# Substitutions in an antibody Fv against a Pseudomonas PaaI family thioesterase

The starting design is an antibody Fv that sits on the N-terminal segment of its target, a PaaI family thioesterase from Pseudomonas. All structures and binding outcomes here are computed predictions, not measurements.

Target: MKDNLFWQIVAGLVPRPNAARLLGWNFISHELATREVKVQFDASESLTNPLGKIQGGMLTAMLDDCLGPAVYATLDTHEIALTVKLATTFVRPASPGNIMGIARMYRRRGAYCYAKGELRDGNDQTLVTASACYKVVSLASTGYRAT

Starting Fv: VH: QVQLVQSGAEVKKPGSSVKVSCKASGYTSTAYADHWVRQAPGQGLEWIGYIFNPSDRIEYNQKFKDKATITADESTNTAYMELSSLRSEDTAVYYCARSRQGQDYWGQGTLVTVSS VL: DIQMTQSPSTLSASVGDRVTITCSASSSRYVMHWYQQKPGKAPKLLIYTADQLQSGVPARFSGSGSGTEFTLTISSLQPDDFATYYCHQLSPSRSTFGQGTKVEVK

Modelled complex:
């Protein structure tokens, strides 16, 4: 484990980002050997389309909050990861409630990190799958500070 | 689950020092912070500082920067806080607490009494 | 430099009462928690990040608020709820507790 924004959030020293709070994001677990992260979403009714199912764009945002954490967990103290590409495949309609996210960072080439993951419902059925690429940048060069 | 067990009560003379220990009964597989908090008799809670697990990075309340020294020993899963140059106003119960998102574990407290 | 004002300092109430405790902070950028403490015991986390109920805490407890104003509510006070309550602001570099609110038998 490294001293970075993700682990500071997990330790309760930094609040969840506003987008993560909106999505009902909660950390569950991280496996160091596999670089796999598990997260949970308390998805509210406010995320639904007119048919009462979670909007596809909101599911994609949830996936970014699984895949991103899988990358962030591996970063150095002053590094952040910016989404470059996120490709999503919708498998099943998703209802509000408890949604599990599972993601793994599987490759890094220089400043670029690659991750894959999925969302599952309360019956452990796959709702959405994704792959992503993130660019790692220095936190100091962006002017961002967590104080 | 994690349980935090602190060292026993101490009676100290002014000008001396004390080192309070906080042993965790299990390993946390994720990042956490071990906080130190004091409570003087009949008073509220005061935050002293924390040590962050992954890097041993330490942050102090400015009030305690020259009073407290926080350390940890990962091999024994034990955090320490040393108070120096003790004065009567340092008489308090000292707590350790381990934080992570959505969970908080507290030690039972260690009474440090400073009297001549 | 964070300033926190918790009110009231003492509250007299009866079993069954709705109890409301407020906490005002000088900044809105940090985490807000609520703790319960009984004499001789360590504090117990009730509410984290303003409105999230800690596991094992009864549903009669709730937290609300945003920005600089936060509220802990006990919808129907029980005998076990007579205690002192603290709000707590936390960031990576600093932490501040409110002065506490003692909830006592009327």
């Amino acid at each position: 484990m490294k001293d970075n924004l993700f682990w500071q959030i997990v330790a309760g020293l930094v609040p969840r980002p506003n987008a993560a709070r909106l999505l009902g994001w909660n950390f569950i677990s991280h496996e160091l050997a596999t670089r796999e992260v598990k997260v949970q979403f308390d998805a509210s009714e406010s995320l639904t389309n007119p048919l009462g199912k979670i909007q596809g764009g909101m599911l994609t945002a949830m996936l970014d909050d699984c895949l991103g954490p899988a990358v962030y967990a591996t970063l150095d103290t002053h590094e952040i990861a910016l989404t470059v590409k996120l490709a999503t495949t919708f498998v099943r309609p998703a209802s509000p409630g408890n949604i599990m996210g599972i993601a793994r960072m599987y490759r890094r080439r220089g400043a670029y990190c690659y991750a894959k993951g999925e969302l599952r419902d309360g019956n452990d059925q796959t709702l959405v799958t994704a792959s992503a690429c993130y660019k790692v940048v220095s936190l100091a060069s962006t002017g961002y500070r967590a104080t | 689950q994690v349980q935090l067990v602190q060292s026993g009560a101490e009676v100290k003379k002014p000008g001396s020092s004390v080192k309070v220990s906080c042993k965790a009964s299990g390993y946390t597989s994720t990042a956490y912070a071990d906080h130190w908090v004091r409570q003087a008799p009949g008073q509220g809670l005061e935050w002293i500082g924390y040590i962050f697990n992954p890097s041993d990075r330490i942050e102090y309340n400015q009030k305690f920067k020259d009073k407290a020294t926080i350390t940890a020993d990962e091999s024994t899963n034990t955090a320490y806080m040393e108070l120096s140059s003790l004065r009567s106003e340092d008489t308090a119960v000292y707590y350790c607490a381990r934080s992570r998102q959505g969970q908080d574990y507290w030690g039972q407290g260690t009474l440090v009494t400073v009297s001549s | 430099d964070i300033q926190m004002t918790q009110s009231p300092s003492t509250l007299s109430a009866s079993v069954g009462d709705r109890v409301t405790i407020t906490c005002s902070a000088s900044s809105s950028r940090y985490v807000m928690h609520w703790y319960q403490q009984k004499p001789g015991k360590a504090p117990k986390l009730l509410i984290y990040t303003a409105d999230q109920l800690q596991s094992g805490v009864p549903a009669r407890f709730s937290g609300s608020g945003s920005g600089t104003e936060f509220t802990l509510t006990i919808s129907s006070l029980q005998p076990d709820d007579f205690a002192t309550y603290y709000c707590h602001q936390l960031s990576p570099s600093r932490s501040t507790f409110g002065q506490g609110t003692k909830v006592e038998v009327k």

Numbering is sequential along each chain. Heavy-chain F52 in CDR-H2 lies against target D3, W7, Q8, A11 and L13, while its neighbours S55 and R57 make a hydrogen bond and a salt bridge to D3. Heavy-chain A33 and Y50 and light-chain L90 also surround target L13. CDR-H3 hydrogen-bonds to the target backbone, and the light chain covers target V14 and P15, with its D51 pairing with R21.

Each variant is built on the best design so far, the parent sequence.

## Heavy-chain A31V+S55M and light-chain P92V

This variant's predicted affinity roughly matches that of the parent sequence. Heavy-chain V31 extends from target W7 to M1 and V10, but neighbouring T30 loses W7 and F27. Heavy-chain M55 trades the D3 hydrogen bond for packing, and light-chain V92 shifts from target V14 to Q8 and L13. Gains and losses may cancel.

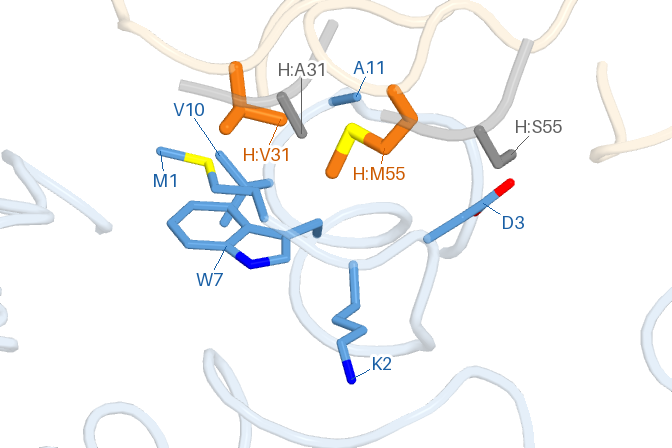
Heavy-chain A31V+S55M near target M1, D3, W7 and V10, with old side chains gray, new ones orange and target residues blue. Throughout, dashed lines are the polar contacts of just the one model drawn; the description keeps to bonds found in a majority of the models.

## Heavy-chain S29W+Y32V and light-chain Y48N

Against the target, this variant is modelled to perform on par with the parent sequence. The original residues only graze target M1, A11 and N26, and their replacements do no more. Even tryptophan finds no lasting contact, suggesting that these positions are peripheral.

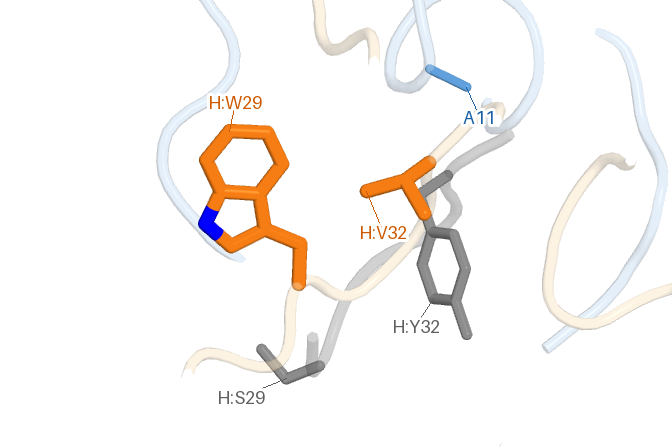
Heavy-chain S29W+Y32V with target A11.

## Heavy-chain A33F+R57K

The prediction for this variant is worse than for the parent sequence. Heavy-chain F33 adds target A11 to its L13 contact, but K57, though still positive, loses the D3 salt bridge. Heavy-chain S55 and S99 also lose their hydrogen bonds. Arginine's longer reach may matter at D3, although the bulky phenylalanine could share the blame.

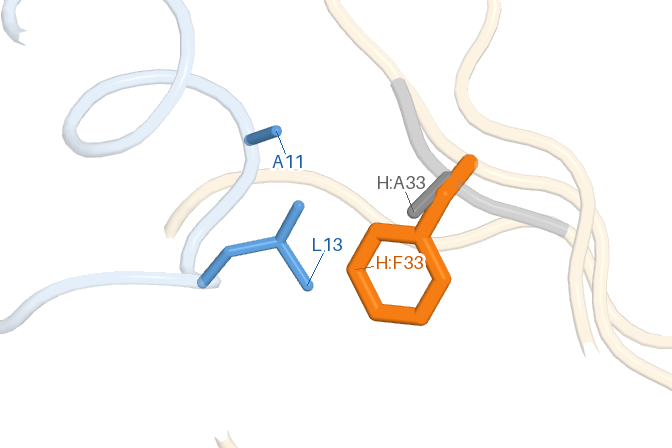
Heavy-chain A33F beside target A11 and L13.

## Heavy-chain Y32H+F52S

Predicted affinity falls far below that of the parent sequence, and the complex cannot be modelled reliably. Heavy-chain Y32 only brushes target A11, whereas F52 spans the surface from D3 to L13. Replacing that ring with a small polar serine is the likelier cause.

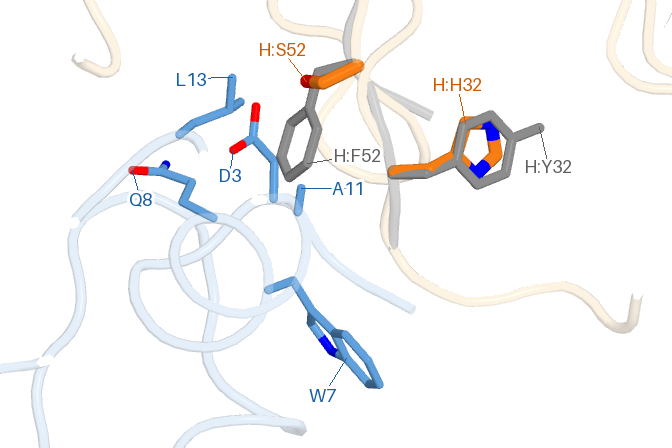
Heavy-chain Y32H+F52S laid onto the parent pose, with target D3, W7, Q8, A11 and L13.

## Heavy-chain R57Y and light-chain V31L

This variant is predicted to perform far worse than the parent sequence, with no dependable placement on the target. Tyrosine cannot supply a salt bridge to target D3, and leucine might crowd target V14 and P15. Either could be responsible.

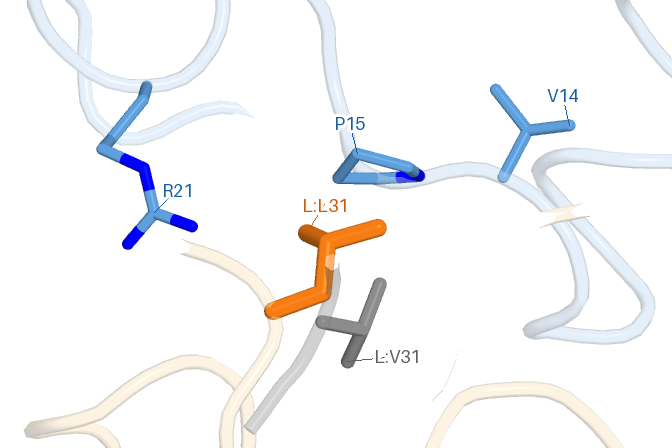
Light-chain V31L laid onto the parent pose, near target V14, P15 and R21.

## Heavy-chain A31V and light-chain Q52E+P92V

In the model, this variant outperforms the parent sequence, and it is carried forward. Light-chain Q52 in CDR-L2 only skims target R16, whereas E52 forms salt bridges to both R16 and R21. Heavy-chain V31 again covers target M1, W7 and V10, while light-chain V92 makes only faint contacts.

Both valines appeared earlier without benefit, which points to the acid complementing this basic patch. That earlier variant also carried heavy-chain S55M, however, so the comparison is imperfect.

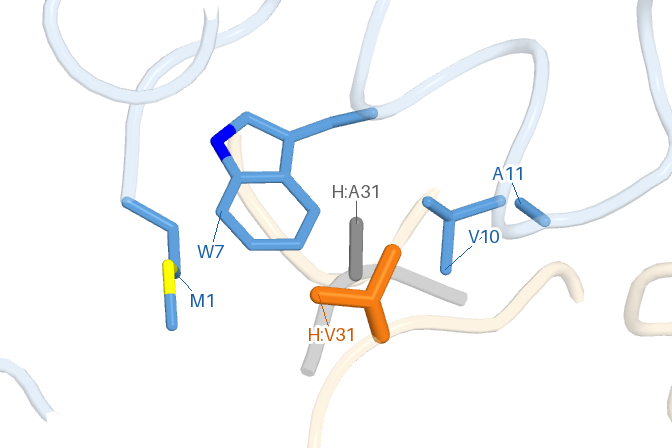
Heavy-chain A31V with target M1, W7, V10 and A11.

## Heavy-chain F52Y and light-chain Y48N

Computed affinity stays about level with the parent sequence. Heavy-chain Y52 keeps target D3, A11 and L13, exchanging packing against W7 and Q8 for hydrogen bonds to the K2 and W7 backbone. The trade appears even. Light-chain position 48 has no persistent contact either way.

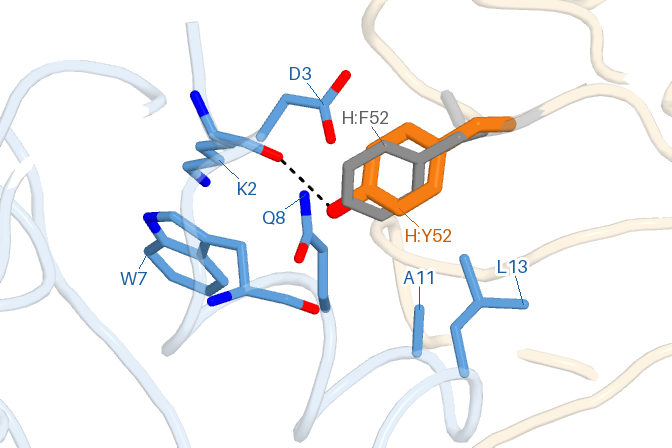
Heavy-chain F52Y among target K2, D3, W7, Q8, A11 and L13.

## Heavy-chain Y32W+R57I

Against the target, this variant is expected to fare far worse than the parent sequence, and its pose is unresolved. Isoleucine removes the charge facing target D3. Tryptophan could also be too large at heavy-chain 32, but every replacement of heavy-chain R57 so far accompanies a decline.

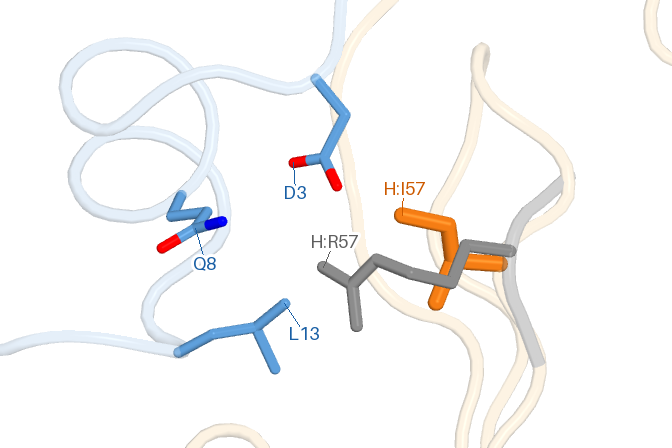
Heavy-chain R57I near target D3, Q8 and L13.

## Light-chain Y30G+V31N

This variant is predicted to perform better than the parent sequence and takes its place. In CDR-L1, N31 keeps valine's contact with target P15 and adds hydrogen bonds to the G12 and L13 backbone. A small amide plausibly suits this loop's available backbone groups. Light-chain G30 gives up only a glancing contact with target T147, though its flexibility may also contribute.

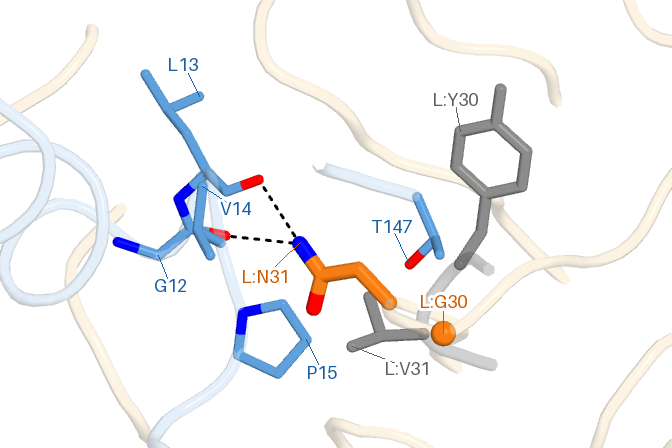
Light-chain Y30G+V31N with target G12, L13, V14, P15 and T147.

## Heavy-chain F52D+Q101Y and light-chain G30Y

Modelled affinity drops far below that of the parent sequence, and no trustworthy pose emerges. Heavy-chain D52 puts a negative charge on a largely nonpolar surface near target D3. Heavy-chain Y101 replaces a glutamine fitted against target V10, R16, W25 and N26. Either might be disruptive, and the restored light-chain tyrosine cannot be judged separately.

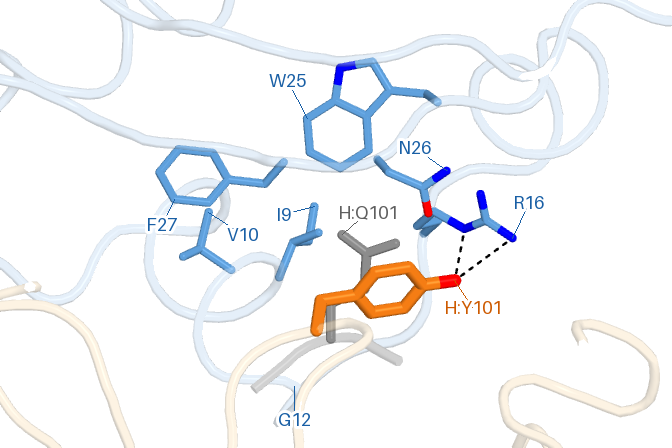
Heavy-chain Q101Y near target V10, R16, W25 and N26.

## Heavy-chain F52Y and light-chain E52Q

The model puts this variant on par with the parent sequence. Heavy-chain Y52 again bonds to the target backbone. Light-chain Q52 loses the salt bridges but hydrogen-bonds to target R16, while light-chain T49 gains hydrogen bonds to R21. These may compensate, so the glutamate does not look indispensable.

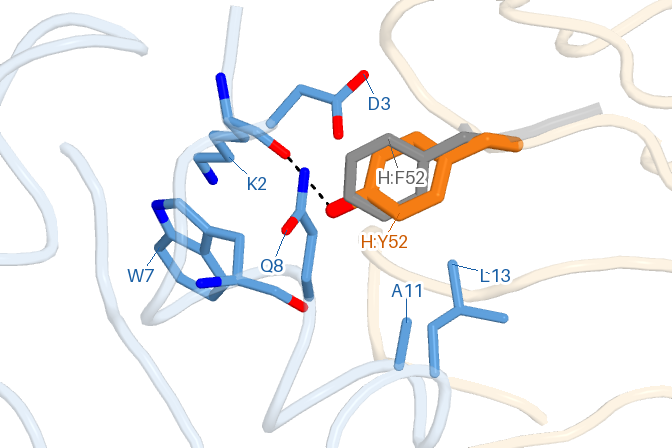
Heavy-chain F52Y with target K2, D3, W7 and L13.

## Light-chain N31L+V92L

This variant is computed to perform worse than the parent sequence. Both leucines rest against target L13 and V14, but light-chain L31 cannot make asparagine's hydrogen bonds to the G12 and L13 backbone. The extra nonpolar contact apparently does not repay that loss, or it crowds the loop.

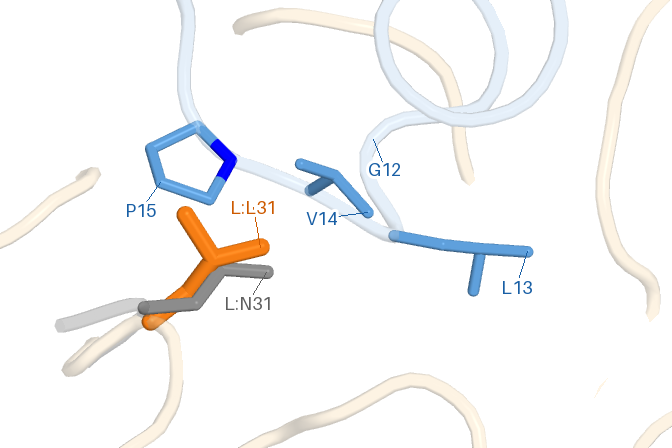
Light-chain N31L against target G12, L13, V14 and P15.

## Heavy-chain R100L and light-chain T49K+D51N

Predicted affinity is far lower than for the parent sequence. Light-chain K49 keeps target P15 and bonds to the R16 backbone, but brings a positive charge close to R21, just as light-chain N51 gives up its salt bridge there. Electrostatic mismatch is the likely explanation. Heavy-chain position 100 makes only slight contacts before and after.

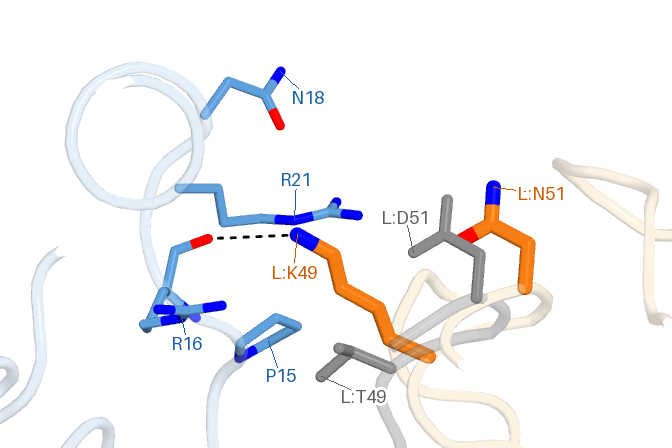
Light-chain T49K+D51N near target P15, R16, N18 and R21.

## Heavy-chain F52M and light-chain H33G

Against the target, this variant is predicted to do about as well as the parent sequence. Heavy-chain M52 retains only target W7 and A11, and hydrogen bonds to D3 and G12 disappear elsewhere. Light-chain position 33 stays out of contact. The contacts do not explain this tolerance, but an aromatic ring seems optional at heavy-chain 52.

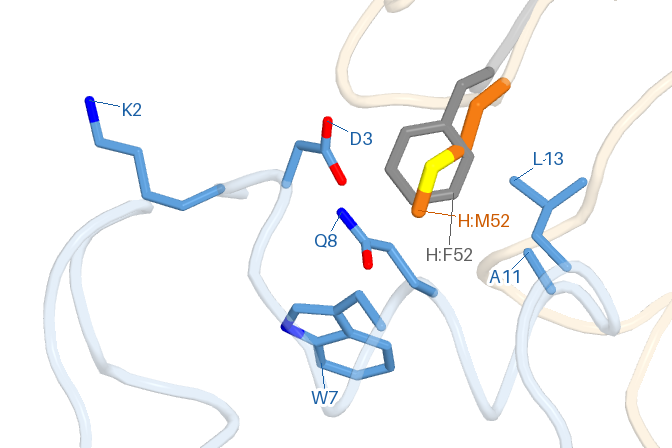
Heavy-chain F52M near target D3, W7, A11 and L13.

## Light-chain G30D+R94S

The prediction for this variant improves on the parent sequence, so it is carried forward. Light-chain D30 settles against target P15, which glycine only brushed, while position 94 has no steady contact. Heavy-chain R100 gains a backbone hydrogen bond to target G12, but heavy-chain Q101 and light-chain N31 lose theirs to V10 and L13. These exchanges do not clearly explain the gain. A more negative light chain may suit the target's nearby arginines.

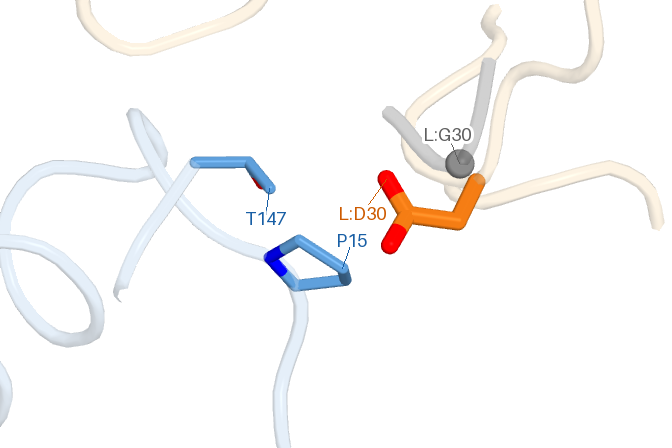
Light-chain G30D with target P15 and T147.

## Heavy-chain F52W+P54S+R100G

Computed affinity decreases relative to the parent sequence. Heavy-chain W52 reaches the same target residues as phenylalanine, but S54 loosens from target M1 and G100 loses the backbone bond to G12. Heavy-chain A33 and S55 also lose their L13 contact and D3 hydrogen bond. Greater loop flexibility or the larger ring could be at fault.

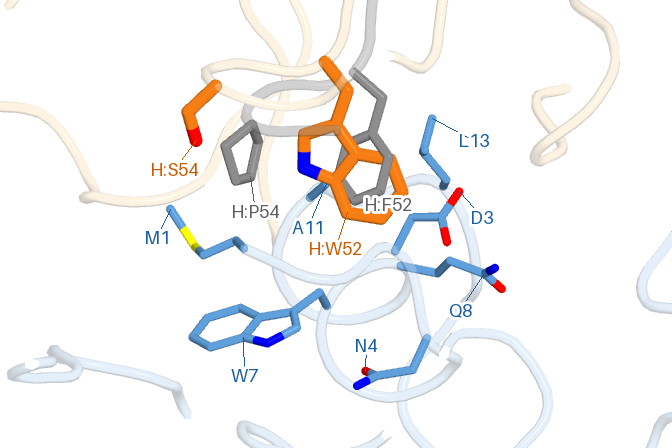
Heavy-chain F52W+P54S near target M1, D3, W7, A11 and L13.

## Heavy-chain T30I+A33L

This variant is modelled to perform about level with the parent sequence. Heavy-chain I30 goes from skimming target M1 to contacting M1, W7 and H30, and heavy-chain L33 adds target A11. Meanwhile CDR-H3 loses its hydrogen bonds to the A11 and G12 backbone and gains one to I9, which may leave little net benefit.

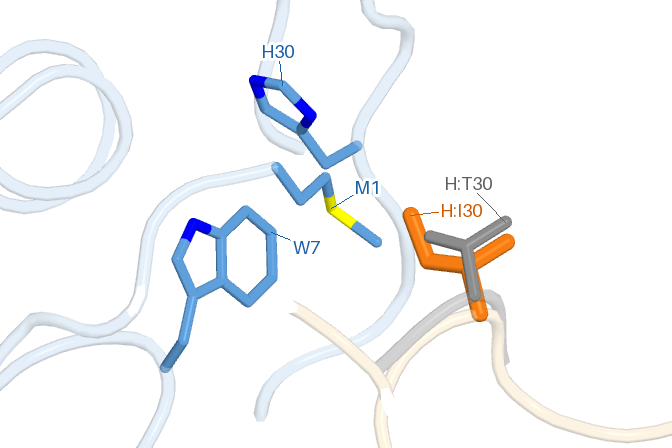
Heavy-chain T30I with target M1, W7 and H30.

## The final design

The best design carries heavy-chain A31V and light-chain Y30D+V31N+Q52E+P92V+R94S. It is predicted to bind far better than the start, with a confidently modelled interface.

Final Fv: VH: QVQLVQSGAEVKKPGSSVKVSCKASGYTSTVYADHWVRQAPGQGLEWIGYIFNPSDRIEYNQKFKDKATITADESTNTAYMELSSLRSEDTAVYYCARSRQGQDYWGQGTLVTVSS VL: DIQMTQSPSTLSASVGDRVTITCSASSSRDNMHWYQQKPGKAPKLLIYTADELQSGVPARFSGSGSGTEFTLTISSLQPDDFATYYCHQLSVSSSTFGQGTKVEVK

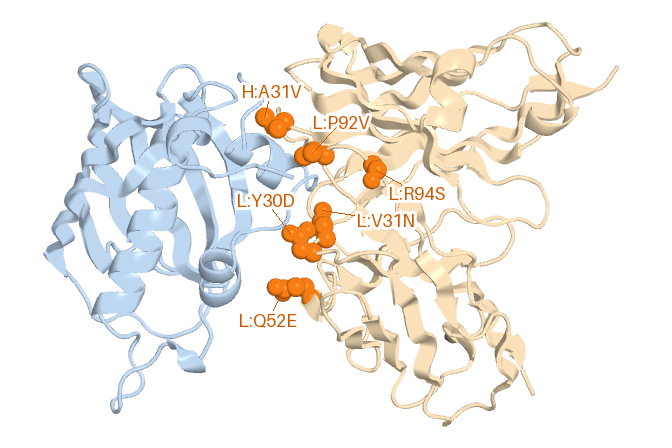
The final complex, target pale blue and binder pale orange, with side chains that differ from the start as orange spheres.

## What this target wants from a binder

Because the substitutions came in groups, preferences at single positions are inferences. The predictions favor nonpolar cover over target W7, A11 and L13. Heavy-chain 52 is central, accepting phenylalanine, tyrosine or methionine, with support from heavy-chain V31, A33 and Y50 and light-chain L90.

Around that core, they favor complementary charges: heavy-chain R57, aided by S55, at target D3, and light-chain D51 and E52 at the R16 and R21 patch, although glutamine can stand in for E52. The target loop from A11 to P15 suits backbone hydrogen bonding from CDR-H3 and light-chain N31, with light-chain D30 alongside P15.

The predictions argue against serine or aspartate at heavy-chain 52, replacing heavy-chain R57 or R100, leucine at light-chain 31, and positive charge beside target R21. Added hydrophobic bulk brings no predicted gain in the variants where it costs hydrogen bonds.